The target is the ribonuclease VapC from Acidobacteriaceae: MGARYLLDTNTFSYIATGISPAARAEFQRLLHDPAAEVCISSITEAEVRYGMAKRALGPTRTRAIESLLLTVDILPWDSSAASVYGKARVAIEALGITVAAMDMLIGAHAASVGAVLVTRDSIFESIGTMLHLTATANWATDLP

The starting design is a 67-residue minibinder: DDDDIYEFIIEVLYFLFQILVKLVSELGRVGRSGDGDKDDRRRRIPKLIRKIAKTREKVIRLIRALV

A model of the two together, with the target as the first chain:
Amino acid sequence: MGARYLLDTNTFSYIATGISPAARAEFQRLLHDPAAEVCISSITEAEVRYGMAKRALGPTRTRAIESLLLTVDILPWDSSAASVYGKARVAIEALGITVAAMDMLIGAHAASVGAVLVTRDSIFESIGTMLHLTATANWATDLP
Amino acid sequence: DDDDIYEFIIEVLYFLFQILVKLVSELGRVGRSGDGDKDDRRRRIPKLIRKIAKTREKVIRLIRALV
């Protein structure tokens, strides 16, 4: 049985920059596992591309990050994610919990595709049940 | 730092290639395990083929991007 891992934007960034060797090690381990799939939302791809453009990276760094994007499955944020998002947002608001818009979108996407959400953001300990997340994992265990 | 990310990407390419080899080997095993698992083979073989094709595409695209 395979598992699908959907990385949030920060985790992808930790892997790209190398500031979390632990996150890189987990990424490599799961790429080496034929039963696993490592993916990101198209929302995360948009944020990565925004970050590259904003920082005006040189062609070498830009090509390297684009190569890293080729190593993961990029899943479109679609109607299935939107259905999860709408229901979860109502439930989360009823509890008075404030969640960043990007966290809501990415969390709903992970839930809609049955993926383990890879994040170090503790907000998902509070809202994971309302999103019906399969599970969460933190690969960046070596960051303060 | 730019050298670091390129070295990392080359390692990732190596791991994707190793996965491709493992998937092809698994497809061969499933194809040979005949009589008792007919319905299981019917489900697993298309999934394996799809995953092999996807992994091969990643390897090819990554090689082209690095050259």

The site is mostly helical. It includes nonpolar target residues such as Phe27, Leu31 and Leu68, alongside polar ones such as Arg24, Gln28, His32 and Ser67. The binder's first helix lies across this surface, while its second helix reaches target Pro34, Ala36, Leu70, Thr71 and Asp73.

All structures and binding effects described here are computed predictions, not measurements. Each design adds a mutation to the template, meaning the best binder so far, which at first is the starting design.

## Design 1: Y6I

The binder with Y6I is predicted to be comparable to the template. Tyr6, in the first helix, rests against target Thr60 and Ala64, whereas the smaller isoleucine only grazes Thr60. The ring's contacts therefore seem to contribute little, and the template keeps tyrosine.

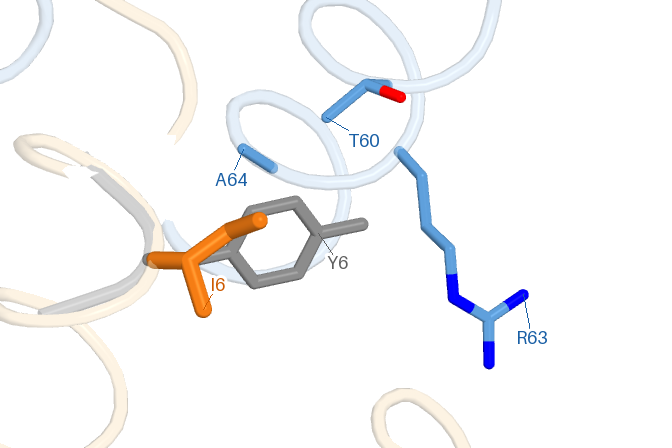
Y6I near target Thr60, Arg63 and Ala64, with the old side chain in gray, the new one in orange and target residues in blue. These views use one predicted model apiece and draw its polar contacts as dashes; only those that persist from model to model count as bonds in the text.

## Design 2: L62Y

L62Y reduces predicted binding relative to the template. Leu62, in the second helix, fits against target Ser67, Leu70 and Thr71. With tyrosine, the complex cannot be modelled reliably, so there are no new contacts to compare. A long, rigid ring may be too bulky for this spot.

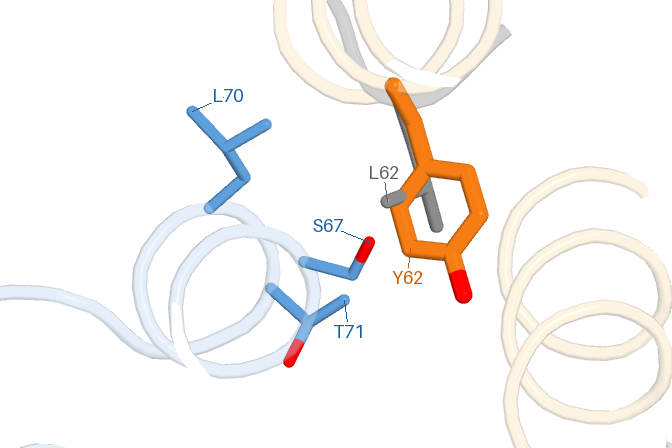
L62Y beside target Ser67, Leu70 and Thr71.

## Design 3: K51E

Predicted binding by the K51E variant trails that of the template. Lys51, in the second helix, touches target Pro34 and donates a hydrogen bond to the backbone of Ala36. The variant's placement is uncertain, but chemistry suggests a reason for the loss: glutamate cannot donate that bond, and it brings negative charge near target Glu37.

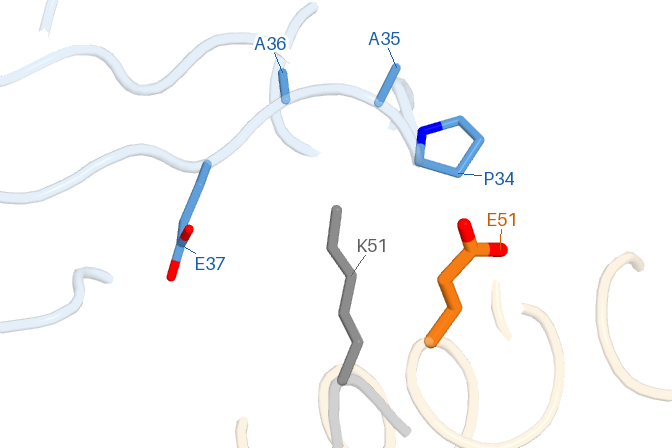
K51E with target Pro34, Ala35, Ala36 and Glu37.

## Design 4: D2E

Against the template, D2E likely ties on predicted binding. Asp2, at the start of the first helix, contacts target Thr60 and forms a salt bridge with Arg61. The longer glutamate touches both but loses the bridge, a first hint that this charge pair is dispensable.

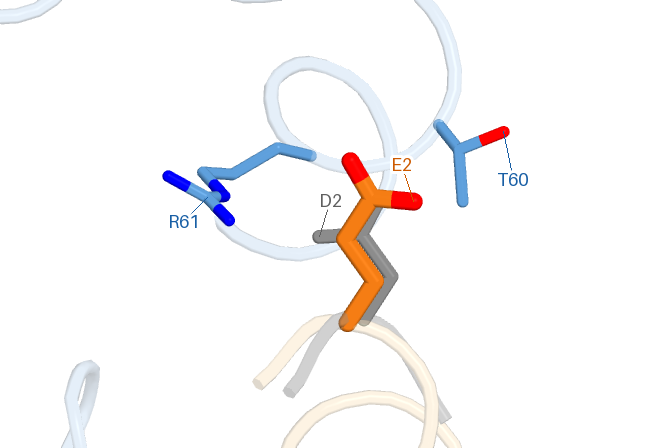
D2E next to target Thr60 and Arg61.

## Design 5: L62W

Computationally, the binder carrying L62W compares unfavorably with the template. Leucine's fit against target Ser67, Leu70 and Thr71 again gives way to a complex with no dependable arrangement. Both aromatic replacements fare worse, suggesting that position 62 has little room for a large ring.

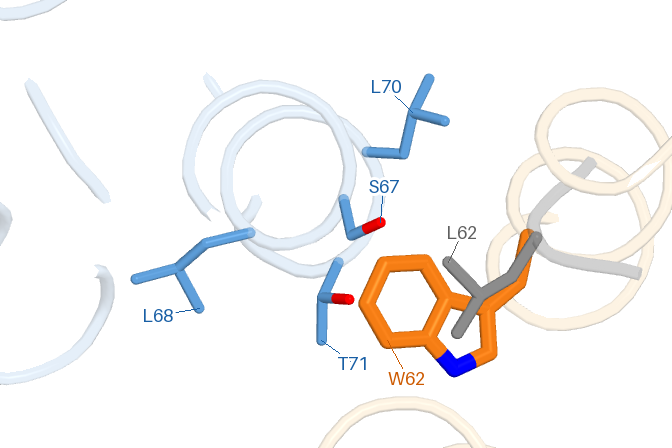
L62W among target Ser67, Leu68, Leu70 and Thr71.

## Design 6: R61P

Placed in the template, R61P shifts predicted binding unfavorably. The binder's Arg61 lies against target Leu70, and the proline variant has no well-defined binding position. Proline lacks the backbone NH needed for helical hydrogen bonding, so distortion of the second helix may matter more than the lost arginine contact.

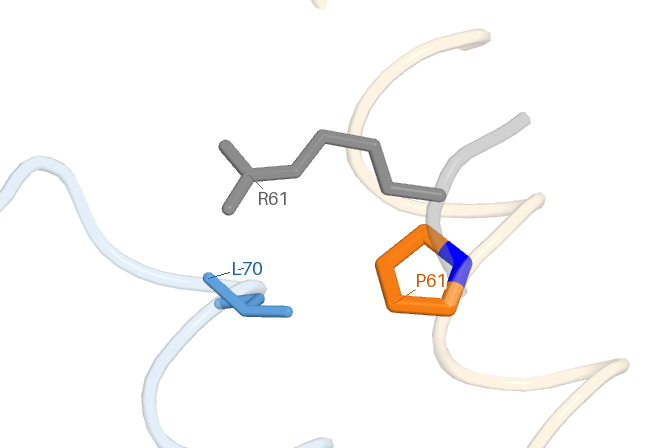
R61P near target Leu70.

## Design 7: D2S

The binder with D2S is predicted to be on a par with the template. Serine gives up aspartate's contact with target Thr60 and its salt bridge with Arg61, and only brushes Thr17. Even the negative charge appears optional here.

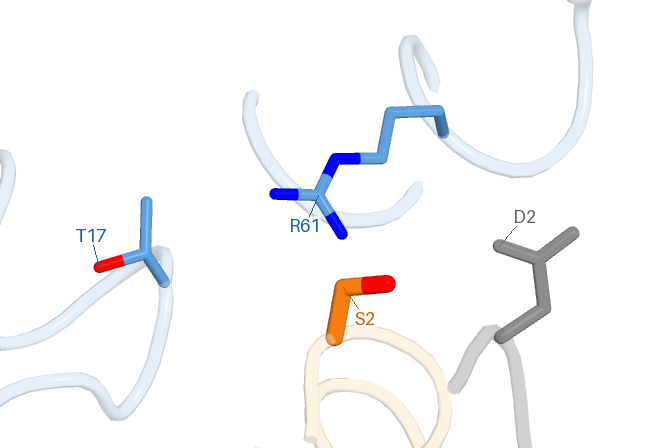
D2S with target Thr17 and Arg61, the old binder overlaid on the new pose.

## Design 8: K51R

K51R does essentially nothing to predicted binding. Arginine keeps lysine's hydrogen bond to the target's Ala36 backbone, adds one to the Pro34 backbone, and forms a salt bridge with Glu37. Together with K51E, this suggests that the position needs a positively charged donor, and that either basic residue serves. The extra bonds bring no clear gain, so Lys51 stays.

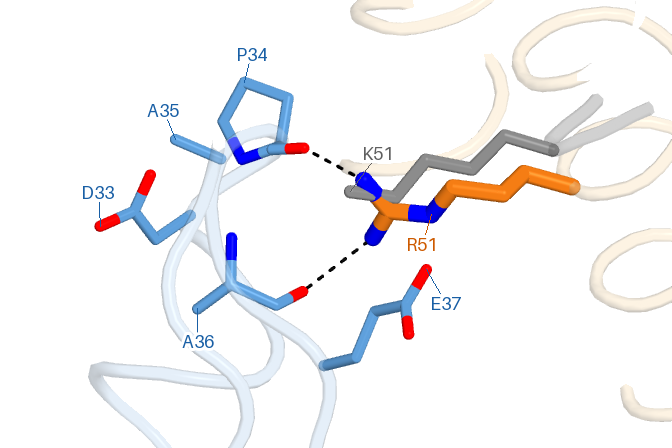
K51R along the target stretch from Asp33 to Glu37.

## Design 9: F8V

Predicted binding by the F8V variant resembles that of the template. Phe8, in the first helix, nestles among target Ile15, Arg24, Phe27, Gln28 and Leu68. With valine the binder shifts, and position 8 meets target Arg63, Glu66 and Ser67 instead.

The salt bridges from binder Asp2 and Asp4 disappear, while binder Glu7 and Glu11 pair with target Arg63. These new contacts may offset the losses, so the tie does not show that the ring is unimportant in the original pose. The template keeps Phe8.

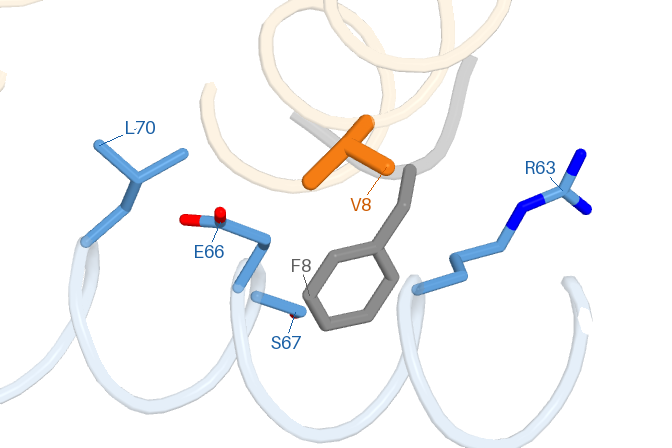
F8V with target Arg63, Glu66, Ser67 and Leu70, the old binder overlaid on the new pose.

## Design 10: F15Y

Against the template, F15Y is expected to tie on binding. Phe15, further along the first helix, lies against target Gln28 and His32. Tyrosine retains only Gln28, and its hydroxyl makes no hydrogen bond to the target. Elsewhere, binder Leu16 gains target Thr71 and binder Ile5 trades target Ala16 for Arg61, with no evident net benefit.

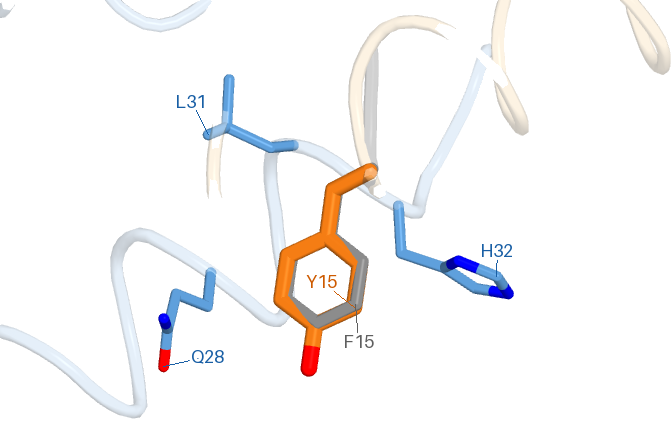
F15Y beside target Gln28, Leu31 and His32.

## Design 11: I9Y

Computationally, the binder carrying I9Y binds comparably to the template. Ile9, in the first helix, contacts target Ser67 and Leu68. Tyrosine keeps both, adds Ala64, and hydrogen bonds to the backbones of target Ala16 and Ala64. Losses elsewhere, including the contact between binder Ile5 and target Ala16, may cancel these gains.

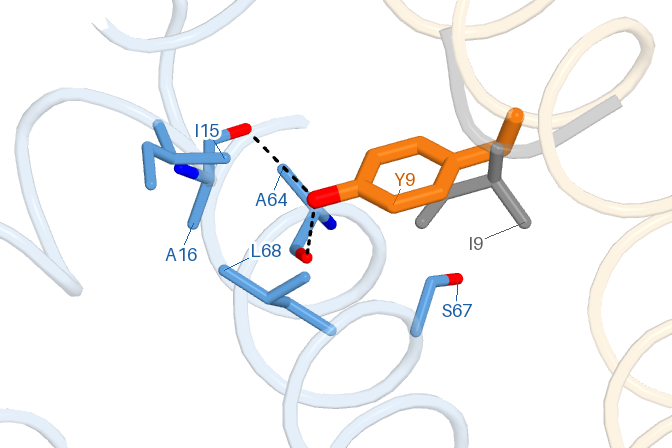
I9Y among target Ile15, Ala16, Ala64, Ser67 and Leu68.

## Design 12: E11T

Placed in the template, E11T leaves predicted binding where it was. Glu11, in the first helix, hydrogen bonds to target Gln28, which the shorter threonine hardly reaches. The bond may be worth little because water can satisfy the same polar groups.

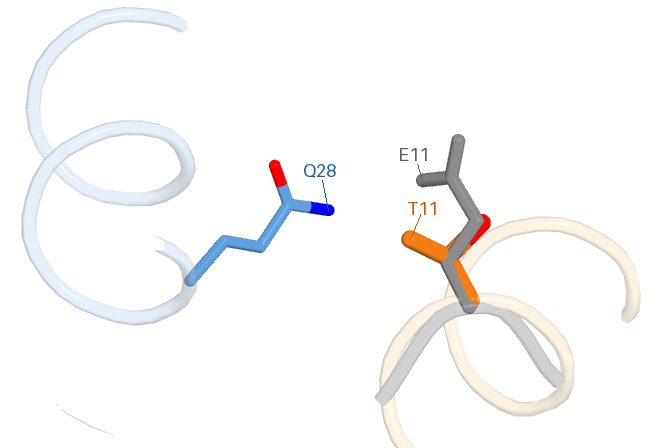
E11T facing target Gln28.

## Design 13: F15V

The binder with F15V is predicted to match the template. Where phenylalanine meets target Gln28 and His32, valine meets Leu31 and His32. An aromatic ring is apparently unnecessary at position 15, although this short, branched replacement offers no advantage.

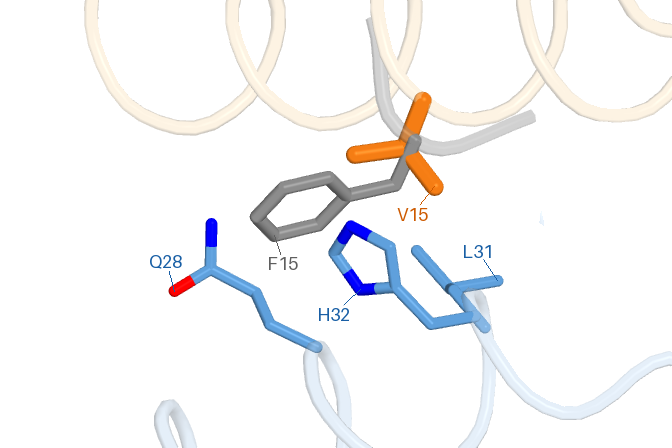
F15V beside target Gln28, Leu31 and His32.

## Design 14: D2N

D2N makes essentially no difference to predicted binding. Asparagine loses aspartate's interactions with target Thr60 and Arg61 and forms no lasting contact of its own. With glutamate and serine also tolerated, position 2 looks peripheral. The template is still the starting design.

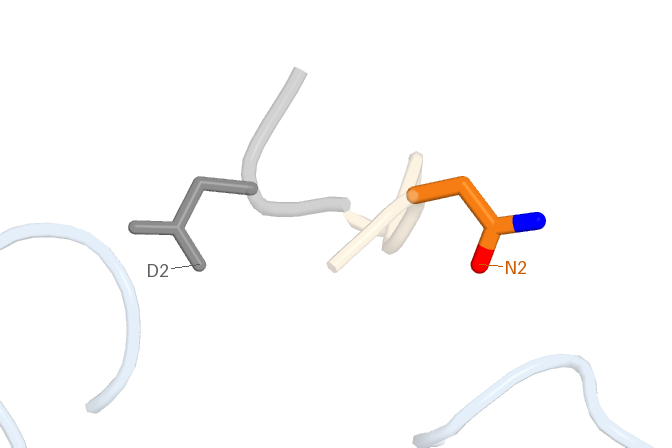
D2N with the old binder overlaid on the new pose and no target residue close enough to be drawn.

## Design 15: F15L

Predicted binding by the F15L variant far surpasses that of the template. Leucine contacts target Gln28 and His32, just as phenylalanine does. Nearby, binder Leu16 gains target Thr71 and binder Lys58 gains target Val72, while binder Ile19 loses target His32.

These changes alone do not explain so large a gain, especially as the Leu16 contact also appears with F15Y. One inference is that leucine, less bulky than the aromatic residues but longer than valine, lets the helix seat better. The F15L design becomes the template.

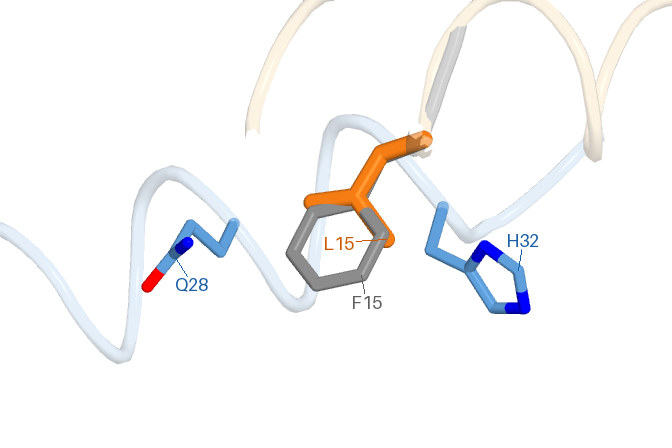
F15L against target Gln28 and His32.

## Design 16: I19L

Against the new template, I19L likely wins on predicted binding. Ile19, one helical turn beyond Leu15, now touches only target Pro34. Leucine keeps Pro34 and recovers His32. Binder Leu16 also gains target Leu31, and binder Lys22 moves its hydrogen bond to the backbone of target His32 while settling against Pro34. A salt bridge between binder Lys54 and target Glu37 is lost.

Leucine and isoleucine are isomers, so shape is the probable explanation. Branching farther from the backbone may fit this surface better, and it also suits a helix. The template now carries F15L+I19L.

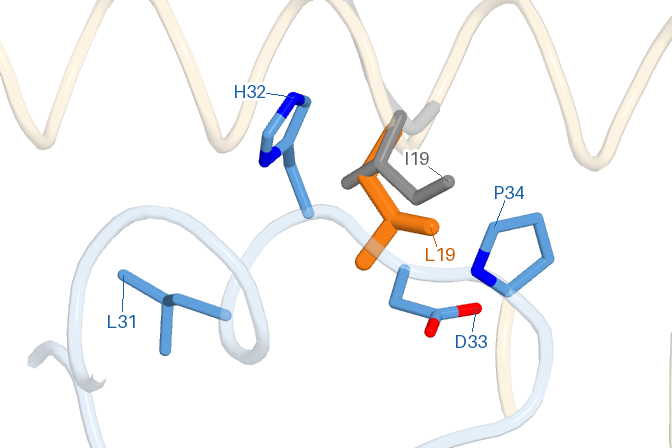
I19L near target Leu31, His32, Asp33 and Pro34.

## Design 17: F8W

Computationally, the binder carrying F8W binds far less favorably than the template. Tryptophan keeps phenylalanine's contacts with target Arg24, Phe27, Gln28 and Leu68, loses Ile15, and hydrogen bonds to Ser67. The binder shifts: its Asp2 leaves target Thr60 and Arg61 for Arg63, and its Ile5 leaves target Ala16 for Ser67.

The larger ring probably cannot fit without displacing the helix. Valine also moves the binder, but at no predicted cost, so movement alone is not the explanation. The mutation is not kept.

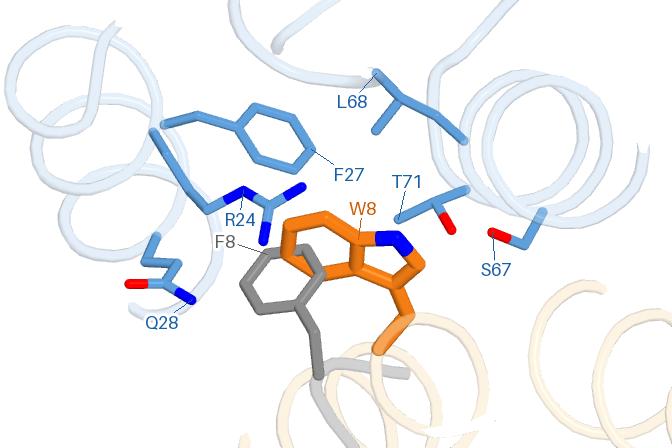
F8W with target Arg24, Phe27, Gln28, Ser67, Leu68 and Thr71, the old binder overlaid on the new pose.

## What the target wants from a binder

The best design overall is F15L+I19L, which has a confidently modelled interface and is predicted to bind far better than the starting design. Its sequence is: DDDDIYEFIIEVLYLLFQLLVKLVSELGRVGRSGDGDKDDRRRRIPKLIRKIAKTREKVIRLIRALV

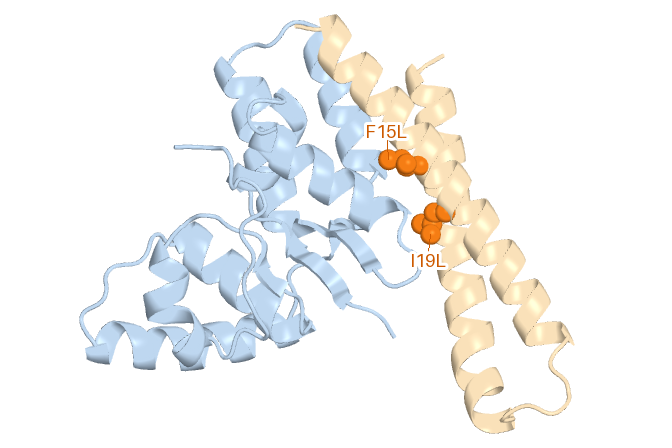
The final complex, with the target in pale blue, the binder in pale orange and the side chains changed by F15L+I19L as orange spheres.

The predictions favor a well-fitted nonpolar face on the binder's first helix. Leucine is preferred at position 15, against target Gln28 and His32, and at position 19, against target His32 and Pro34. Phenylalanine at position 8 preserves the pose around target Phe27 and Leu68. Binder Ile5, Val12, Leu16 and Leu23 extend this face, but were not varied.

On the second helix, the predictions favor lysine or arginine at position 51, near the target's Ala36 backbone and Glu37, and leucine at position 62, against target Ser67 and Thr71. Binder Lys54 and Lys58 pair with target Asp73, though their contribution is untested.

Binder positions 2, 6, 9 and 11 tolerate the replacements tried, and extra hydrogen bonds do not by themselves improve predicted binding. The predictions argue against tryptophan at position 8, negative charge at 51, proline at 61 and large aromatic rings at 62.